Designing a minibinder against PatD

The target is the heterocyst frequency control protein PatD from Cyanobacteriota.

Target sequence: MTQTQNQLTSQRNYIAQLLEQLTVHYQNTKLERKQIAQNFTQSEAEFTPLEEIELLTVSIRGYASQIAASGSLRNDHQAIAELQKLSVFNNHLIVQLYSEARSHYPQMQSYICMLDYLRLLVIEYLQNQQTLHLISA

Starting binder sequence: SPNYFDAESPEEFLKIYKSMPGVNPKVAKLALEILESSEKQVKDPETKKFIKIWIEGLKKYLS

A model of the two together, with the target as the first chain:
């Protein structure tokens, strides 16, 4: 009966935990980010790979922070649709960076994986919350 | 944390990917479209190899 509610509570707590870990993990990438900036001197693209990571980070942190703080989002259907598009796979600059990272930038590799996992966990949380609301109506 | 980006075969990719929270056919179809484009643009052979693994894994997920 309360198994879905217990799952939502556990997921919310884990989202909050990952949010704090994400901040620390990003700090650990500082030296690698300097090296990446020197090696990815792309002048033709609108954004650099690091700027794309920052944009992804801001968006995902925004949704995760609201869930951690309040447990819900006002426009959860819109949030799920946006989060589904914020995949690493949807950004060829980040895909290229990840391939370099697995060989040369282990902290950045780990960060990208954590960011993507947090994104997916937020999607699952919102979908589970929608299911609970339907059952409870 | 699970890491389907480092899968060394489409079968390993599929096993990890379908265990991930929040994945579904709509997400996978969008990813497949972008990855097929990225494969054409990427010149590094090692990067292209992994993109091919991801593409084939997503195709198995969608089949």
């Amino acid at each position: 009966m309360t198994q879905t509610q217990n799952q939502l509570t556990s997921q919310r707590n884990y989202i909050a935990q990952l949010l704090e870990q994400l901040t620390v993990h990003y700090q650990n990438t500082k030296l690698e980010r300097k090296q990446i900036a020197q090696n990815f001197t792309q002048s033709e693209a609108e954004f650099t790979p690091l700027e794309e990571i920052e944009l992804l980070t801001v968006s995902i942190r925004g949704y995760a922070s609201q869930i951690a703080a309040s447990g819900s989002l006002r426009n959860d259907h819109q949030a799920i649709a946006e989060l589904q598009k914020l995949s690493v796979f949807n950004n060829h600059l980040i895909v290229q960076l990840y391939s370099e990272a697995r060989s040369h930038y282990p902290q950045m590799q780990s960060y990208i994986c954590m960011l993507d996992y947090l994104r997916l966990l937020v999607i699952e949380y919102l979908q589970n919350q929608q299911t609970l609301h339907l059952i409870s109506a | 944390s699970p890491n389907y980006f480092d899968a060394e075969s489409p079968e390993e990719f599929l096993k990890i990917y379908k265990s991930m929270p929040g994945v579904n056919p709509k997400v996978a179809k969008l990813a497949l479209e972008i990855l097929e484009s990225s494969e054409k643009q990427v010149k590094d052979p090692e990067t292209k190899k992994f993109i091919k693994i991801w593409i084939e894994g997503l195709k198995k997920y969608l089949s």

Every structure and effect described here comes from computational prediction rather than measurement.

Problem. A candidate changes the starting binder by Leu30Arg and Val42Ala. How does it fare?

Solution. It is predicted to bind worse. Leu30, in helix 2, only grazes the target's Gln84, Lys85 and Asn90, and loop residue Val42 grazes target Gln96. The candidate cannot be placed reliably, and such light contacts do not explain the loss.

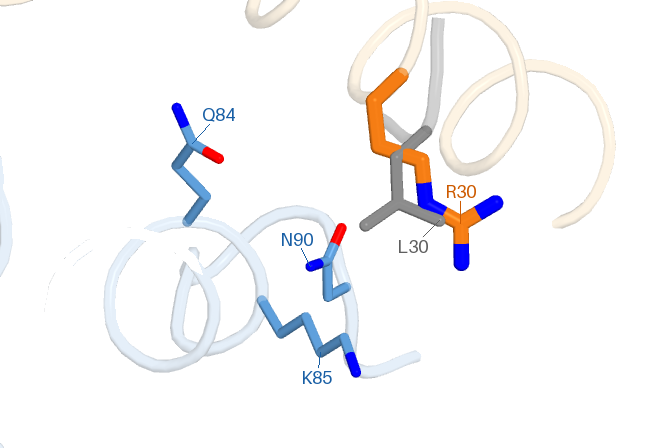
Leu30Arg, with the old side chain gray, the new one orange, and target Gln84, Lys85 and Asn90 blue. In every panel, a dashed line is a polar contact in that particular model; the text follows the consensus of the predictions, so the two can differ.

Problem. What do Tyr4Leu and Ser38Lys do to the starting design?

Solution. Predicted affinity falls. Tyr4, in the opening loop, rests against target Phe89 and hydrogen-bonds to target Asp116, while Ser38 in helix 2 brushes target His92. Leucine cannot make that hydrogen bond, a possible cost, though the new arrangement is uncertain.

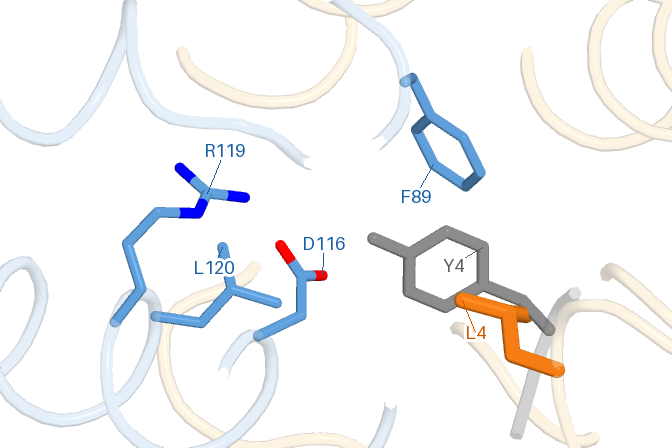
Tyr4Leu with target Phe89 and Asp116.

Problem. How do Gly22Tyr and Ile51Tyr fare together?

Solution. The candidate is predicted to bind worse, with no dependable placement. Loop residue Gly22 skims target Leu120, Ile123, Glu124 and Gln127, and Ile51 in helix 3 meets target Val95. Either site may lack room for an aromatic ring.

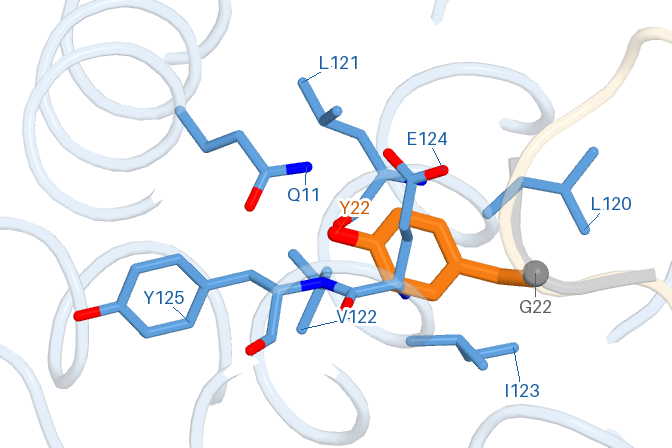
Gly22Tyr laid onto the earlier design's pose, with target Leu120, Ile123 and Glu124.

Problem. What happens with two lysines, Tyr4Lys and Gly22Lys?

Solution. Predicted affinity drops, and the binder's position is unclear. Lysine could in principle pair with target Asp116, but it lacks the ring Tyr4 lays against target Phe89. Replacing Gly22 may also strain its loop, since glycine allows unusual backbone angles.

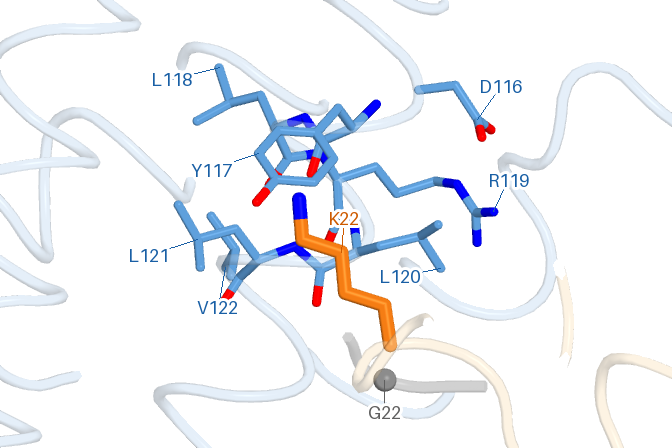
Gly22Lys overlaid on the earlier pose, with target Tyr117, Leu120 and Leu121.

Problem. Phe13Leu and Val23Ile keep both sites hydrophobic. What follows?

Solution. The pair is predicted to bind worse. Phe13 in helix 1 contacts target Phe89, and loop residue Val23 contacts target Leu120. No trustworthy complex emerges, but the result suggests that shape matters as well as greasiness.

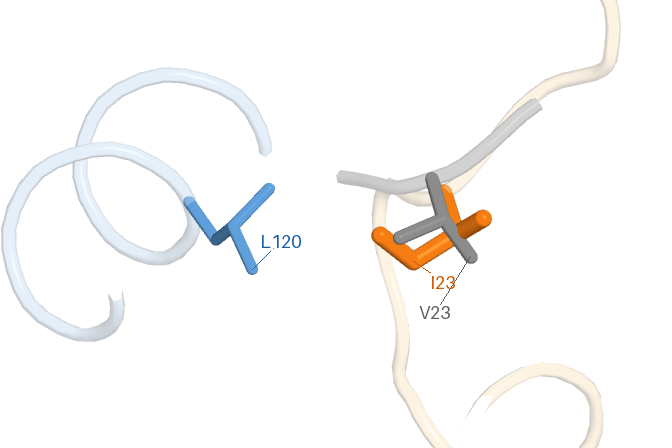
Val23Ile superimposed on the earlier pose, with target Leu120.

Problem. What is the effect of Ser1Met with Leu35Glu?

Solution. Predicted affinity falls, leaving the geometry uncertain. Ser1 hardly reaches target Tyr117, whereas Leu35 in helix 2 sits against target Phe89. Burying a charge beside that ring is a plausible penalty, though the changes are not tested separately.

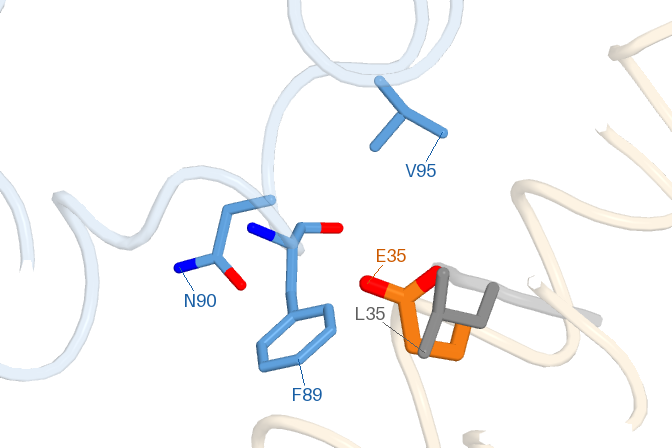
Leu35Glu with target Phe89, Asn90 and Val95.

Problem. How does a candidate with Pro21Met and Ser38Leu compare?

Solution. It is predicted to bind worse and has no clear docking position. Loop residue Pro21 nestles among target Tyr117, Leu120, Leu121 and Glu124, where flexible methionine may replace its rigid ring poorly. Leucine also removes Ser38's hydroxyl near target His92.

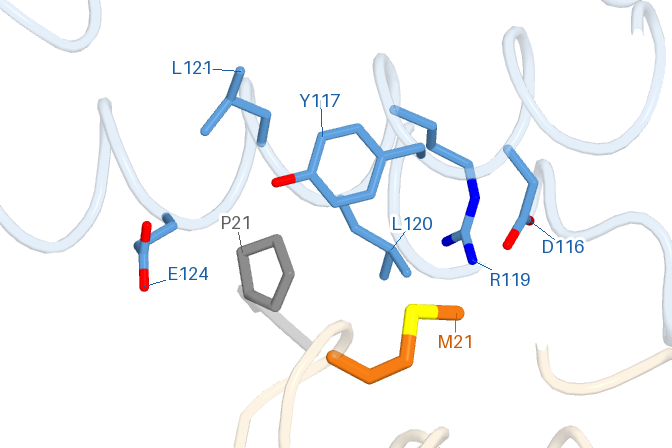
Pro21Met laid onto the earlier pose, with target Tyr117, Leu120, Leu121 and Glu124.

Problem. The starting binder is still the best design so far. What do Ala31Gln and Ile34Ala, both in helix 2, do?

Solution. Predicted affinity rises sharply, and both changes are kept. Gln31 retains the contact with target Phe89 and adds a hydrogen bond to target Ser87, while Ala34 still meets target Asn90. Elsewhere, binder Ser38 and Gln41 settle against target His92, and binder Thr47 against target Val95. The new bond and the smaller neighbour may together seat the helix better.

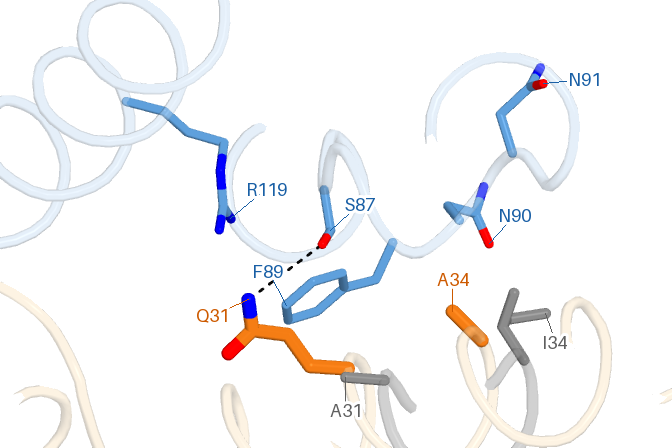
Ala31Gln and Ile34Ala with target Ser87, Phe89 and Asn90.

Problem. On this new background, what comes of Pro21Met and Leu30His?

Solution. The candidate is predicted to bind far worse and cannot be positioned with confidence. Leu30 only brushes target Gln84 and Lys85, so losing Pro21's fit around target Tyr117 and Leu120 seems the likelier cause, though histidine may contribute.

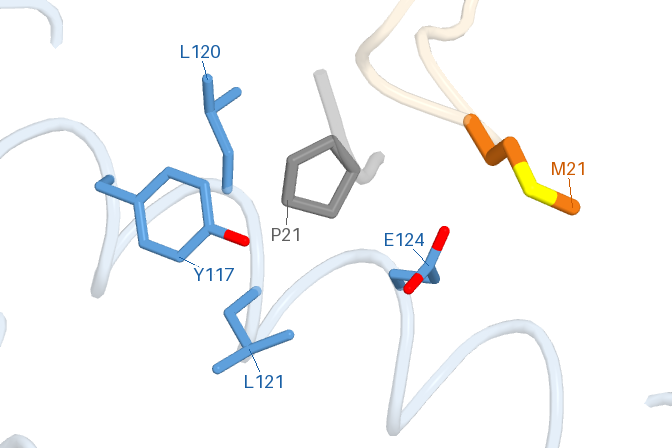
Pro21Met overlaid on the earlier pose, with target Tyr117, Leu120, Leu121 and Glu124.

Problem. What about Gln31Arg and Val42Leu?

Solution. Predicted affinity falls steeply, with no reliable structure to inspect. Gln31 bonds to target Ser87, and the longer, positive arginine may suit that site poorly. Leucine also adds bulk where Val42 lightly touches target His92 and Gln96.

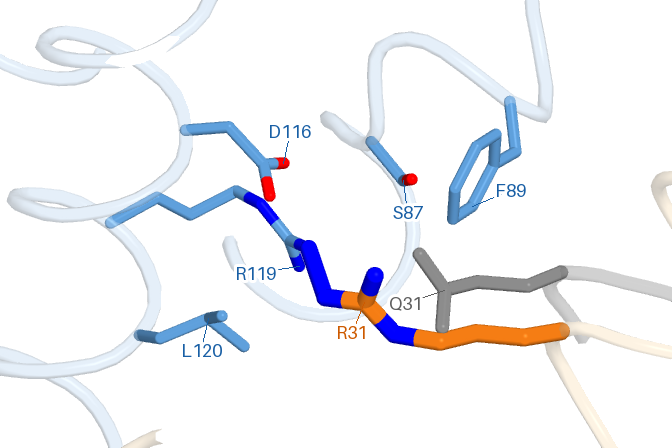
Gln31Arg with target Ser87, Phe89 and Arg119.

Problem. How does the design respond to Ser38Ile and Phe50Ala?

Solution. It is predicted to bind worse. Ile38 touches target Asn90, Asn91, His92 and Val95, but gives up serine's hydrogen bonding to the target backbone at Phe89 and His92. In helix 3, Phe50 lies against target Ser99 and Arg102, whereas alanine scarcely reaches the arginine. Added packing apparently fails to repay these losses.

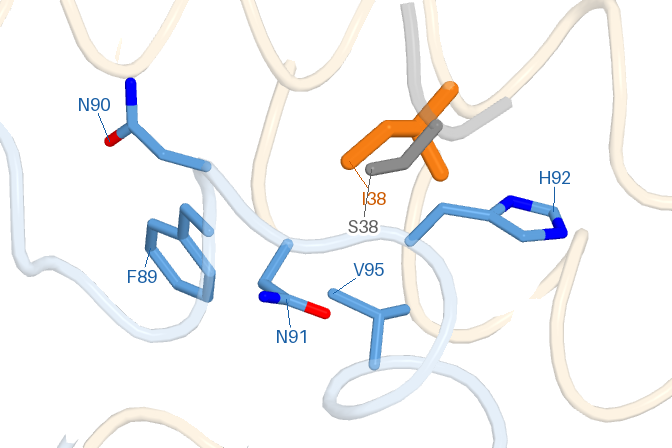
Ser38Ile with target Phe89, Asn90, Asn91, His92 and Val95.

Problem. What results from Ala34Ile, which restores the original residue, together with Ser38Met?

Solution. Predicted affinity declines. Ile34 meets target Asn90, as alanine does. Met38 lies against target His92 and Val95 without serine's hydrogen bonds, and binder Gln41 loses its packing on target His92. A small polar residue may suit position 38, although the reversal could also cost something.

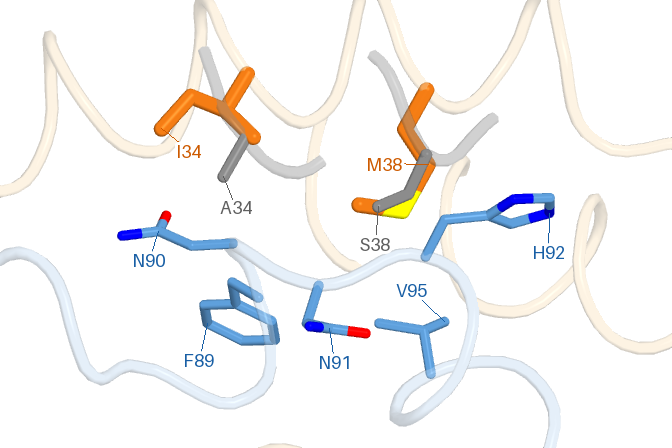
Ser38Met and Ala34Ile with target Asn90, His92 and Val95.

Problem. What do Ser1Ile and Phe50Tyr bring?

Solution. This candidate is predicted to bind far better and becomes the best design so far. Ile1 keeps the contact with target Tyr117 and adds target Met114, while binder Pro2 gains packing on the same tyrosine. Tyr50 stays against target Arg102 but leaves target Ser99. Covering the hydrophobic patch at the binder's tip is a plausible gain, but neither change is isolated.

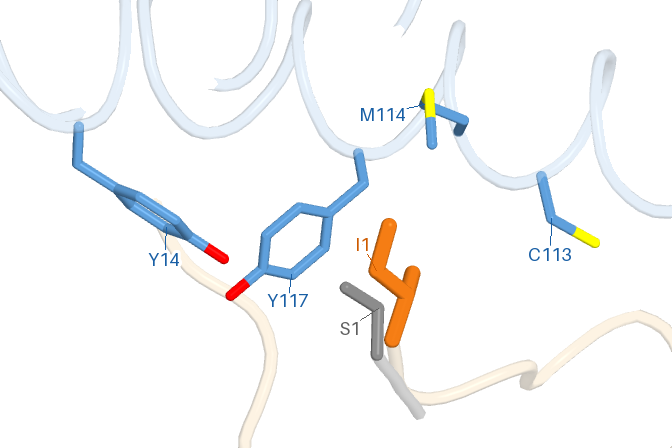
Ser1Ile with target Cys113, Met114 and Tyr117.

Problem. Where do Pro21Leu and Gln41Tyr take that design?

Solution. Predicted affinity drops greatly, and the binding geometry is unresolved. Proline's fit beside target Leu120 is again at stake, as is the hydrogen bond from Gln41, in helix 2, to target His92. Either change could be responsible.

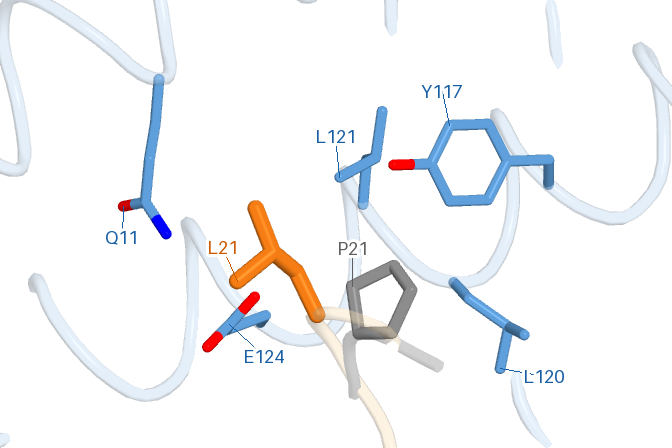
Pro21Leu with target Tyr117, Leu120, Leu121 and Glu124.

Problem. Tyr50His and Trp54Phe exchange aromatic rings in helix 3. What is the result?

Solution. The candidate is predicted to bind much worse. His50 keeps contact with target Arg102 and adds a hydrogen bond, but binder Phe5 loses its backbone bond to that arginine. Trp54 spans target Phe89 and Val95, whereas Phe54 reaches only the former, and binder Phe13 loses its contact with target Phe89. The smaller rings may loosen this hydrophobic cluster.

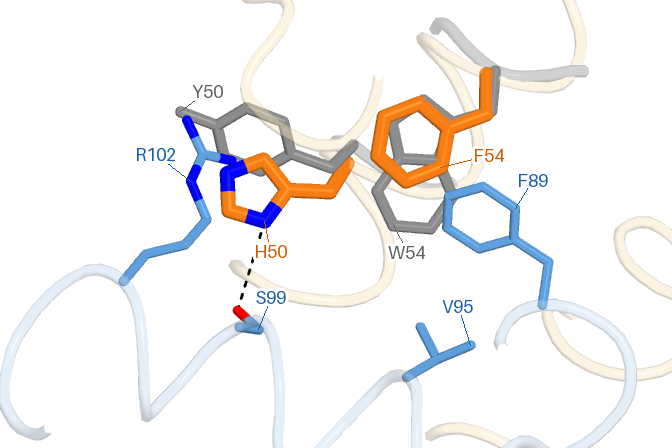
Trp54Phe and Tyr50His with target Phe89, Val95 and Arg102.

Problem. How do Tyr4Leu and Pro21His perform?

Solution. Predicted affinity falls a long way, with no credible placement. The changes remove both the hydroxyl that bonds to target Asp116 and the proline that fits against target Tyr117 and Leu120, so two anchors may be weakened at once.

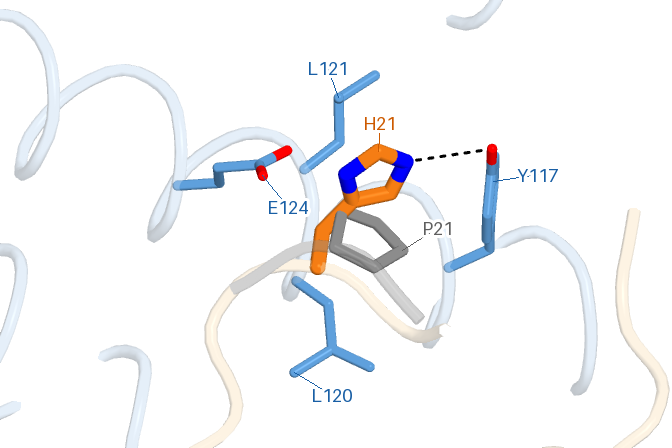
Pro21His with target Tyr117, Leu120, Leu121 and Glu124.

Problem. What happens when Gln31Asp and Gln41Arg put charges into helix 2?

Solution. Predicted affinity rises, and both are carried forward. Asp31 preserves the bond to target Ser87 and the contact with target Phe89, which binder Ala34 now also touches. Arg41 rests on target His92 without glutamine's hydrogen bond. Aspartate may complement the target's nearby Arg119, but no salt bridge is modelled and the contacts leave the cause open.

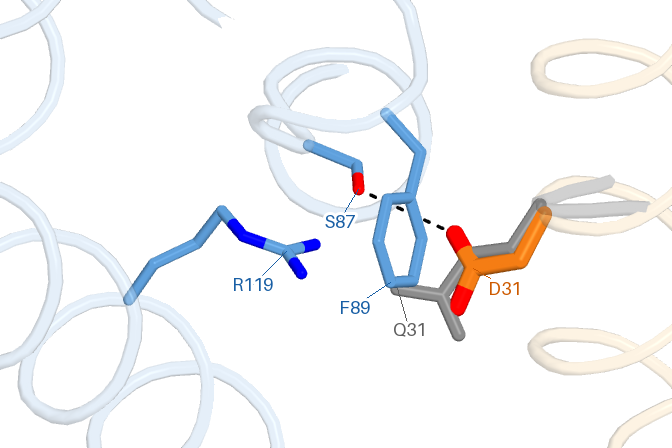
Gln31Asp with target Ser87, Phe89 and Arg119.

Problem. What do two tryptophans, Asn3Trp and Asp31Trp, do?

Solution. The candidate is predicted to bind far worse, and its position is uncertain. Loop residue Asn3 hydrogen-bonds to target Tyr98 and touches target Cys113, while Asp31 bonds to target Ser87. Bulky rings probably cannot reproduce these compact polar contacts.

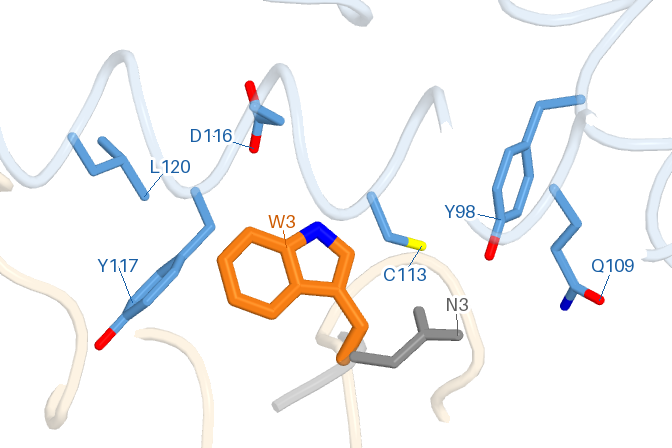
Asn3Trp with target Tyr98, Gln109 and Cys113.

The best design overall carries Ser1Ile, Ala31Asp, Ile34Ala, Gln41Arg and Phe50Tyr. It is predicted to bind far better than the start, with a confidently modelled interface.

Final sequence: IPNYFDAESPEEFLKIYKSMPGVNPKVAKLDLEALESSEKRVKDPETKKYIKIWIEGLKKYLS

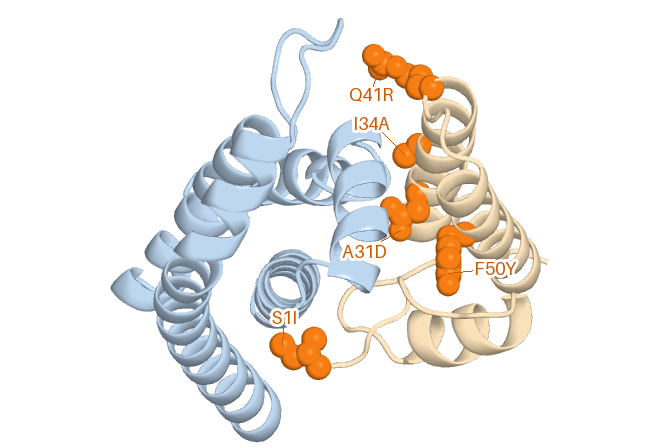
The final complex, with the target pale blue, the binder pale orange and side chains that differ from the start as orange spheres.

The predictions favor a binder that surrounds PatD's Phe89 with aromatic and aliphatic side chains, here Tyr4, Phe13, Leu35 and Trp54, along with Phe5. They also favor covering the target's Met114, Tyr117 and Leu120 with a hydrophobic residue at binder position 1 and proline at 21. Around these patches, the preferred binder residues are a hydrogen-bond acceptor at 31 for target Ser87, alanine at 34, serine at 38 for the target backbone, arginine at 41 against target His92 and tyrosine at 50 against target Arg102. Binder Asn3 and Asp6 supply hydrogen bonds to target Tyr98, and the unchanged Asp6 forms a salt bridge with target Arg102.

Because the changes come in pairs, each single-site preference is an inference. With that caution, the predictions argue against replacing binder Tyr4, Pro21 or Gly22, enlarging Ser38, placing charge at 35, putting arginine or tryptophan at 31, and shrinking the rings at 50 and 54.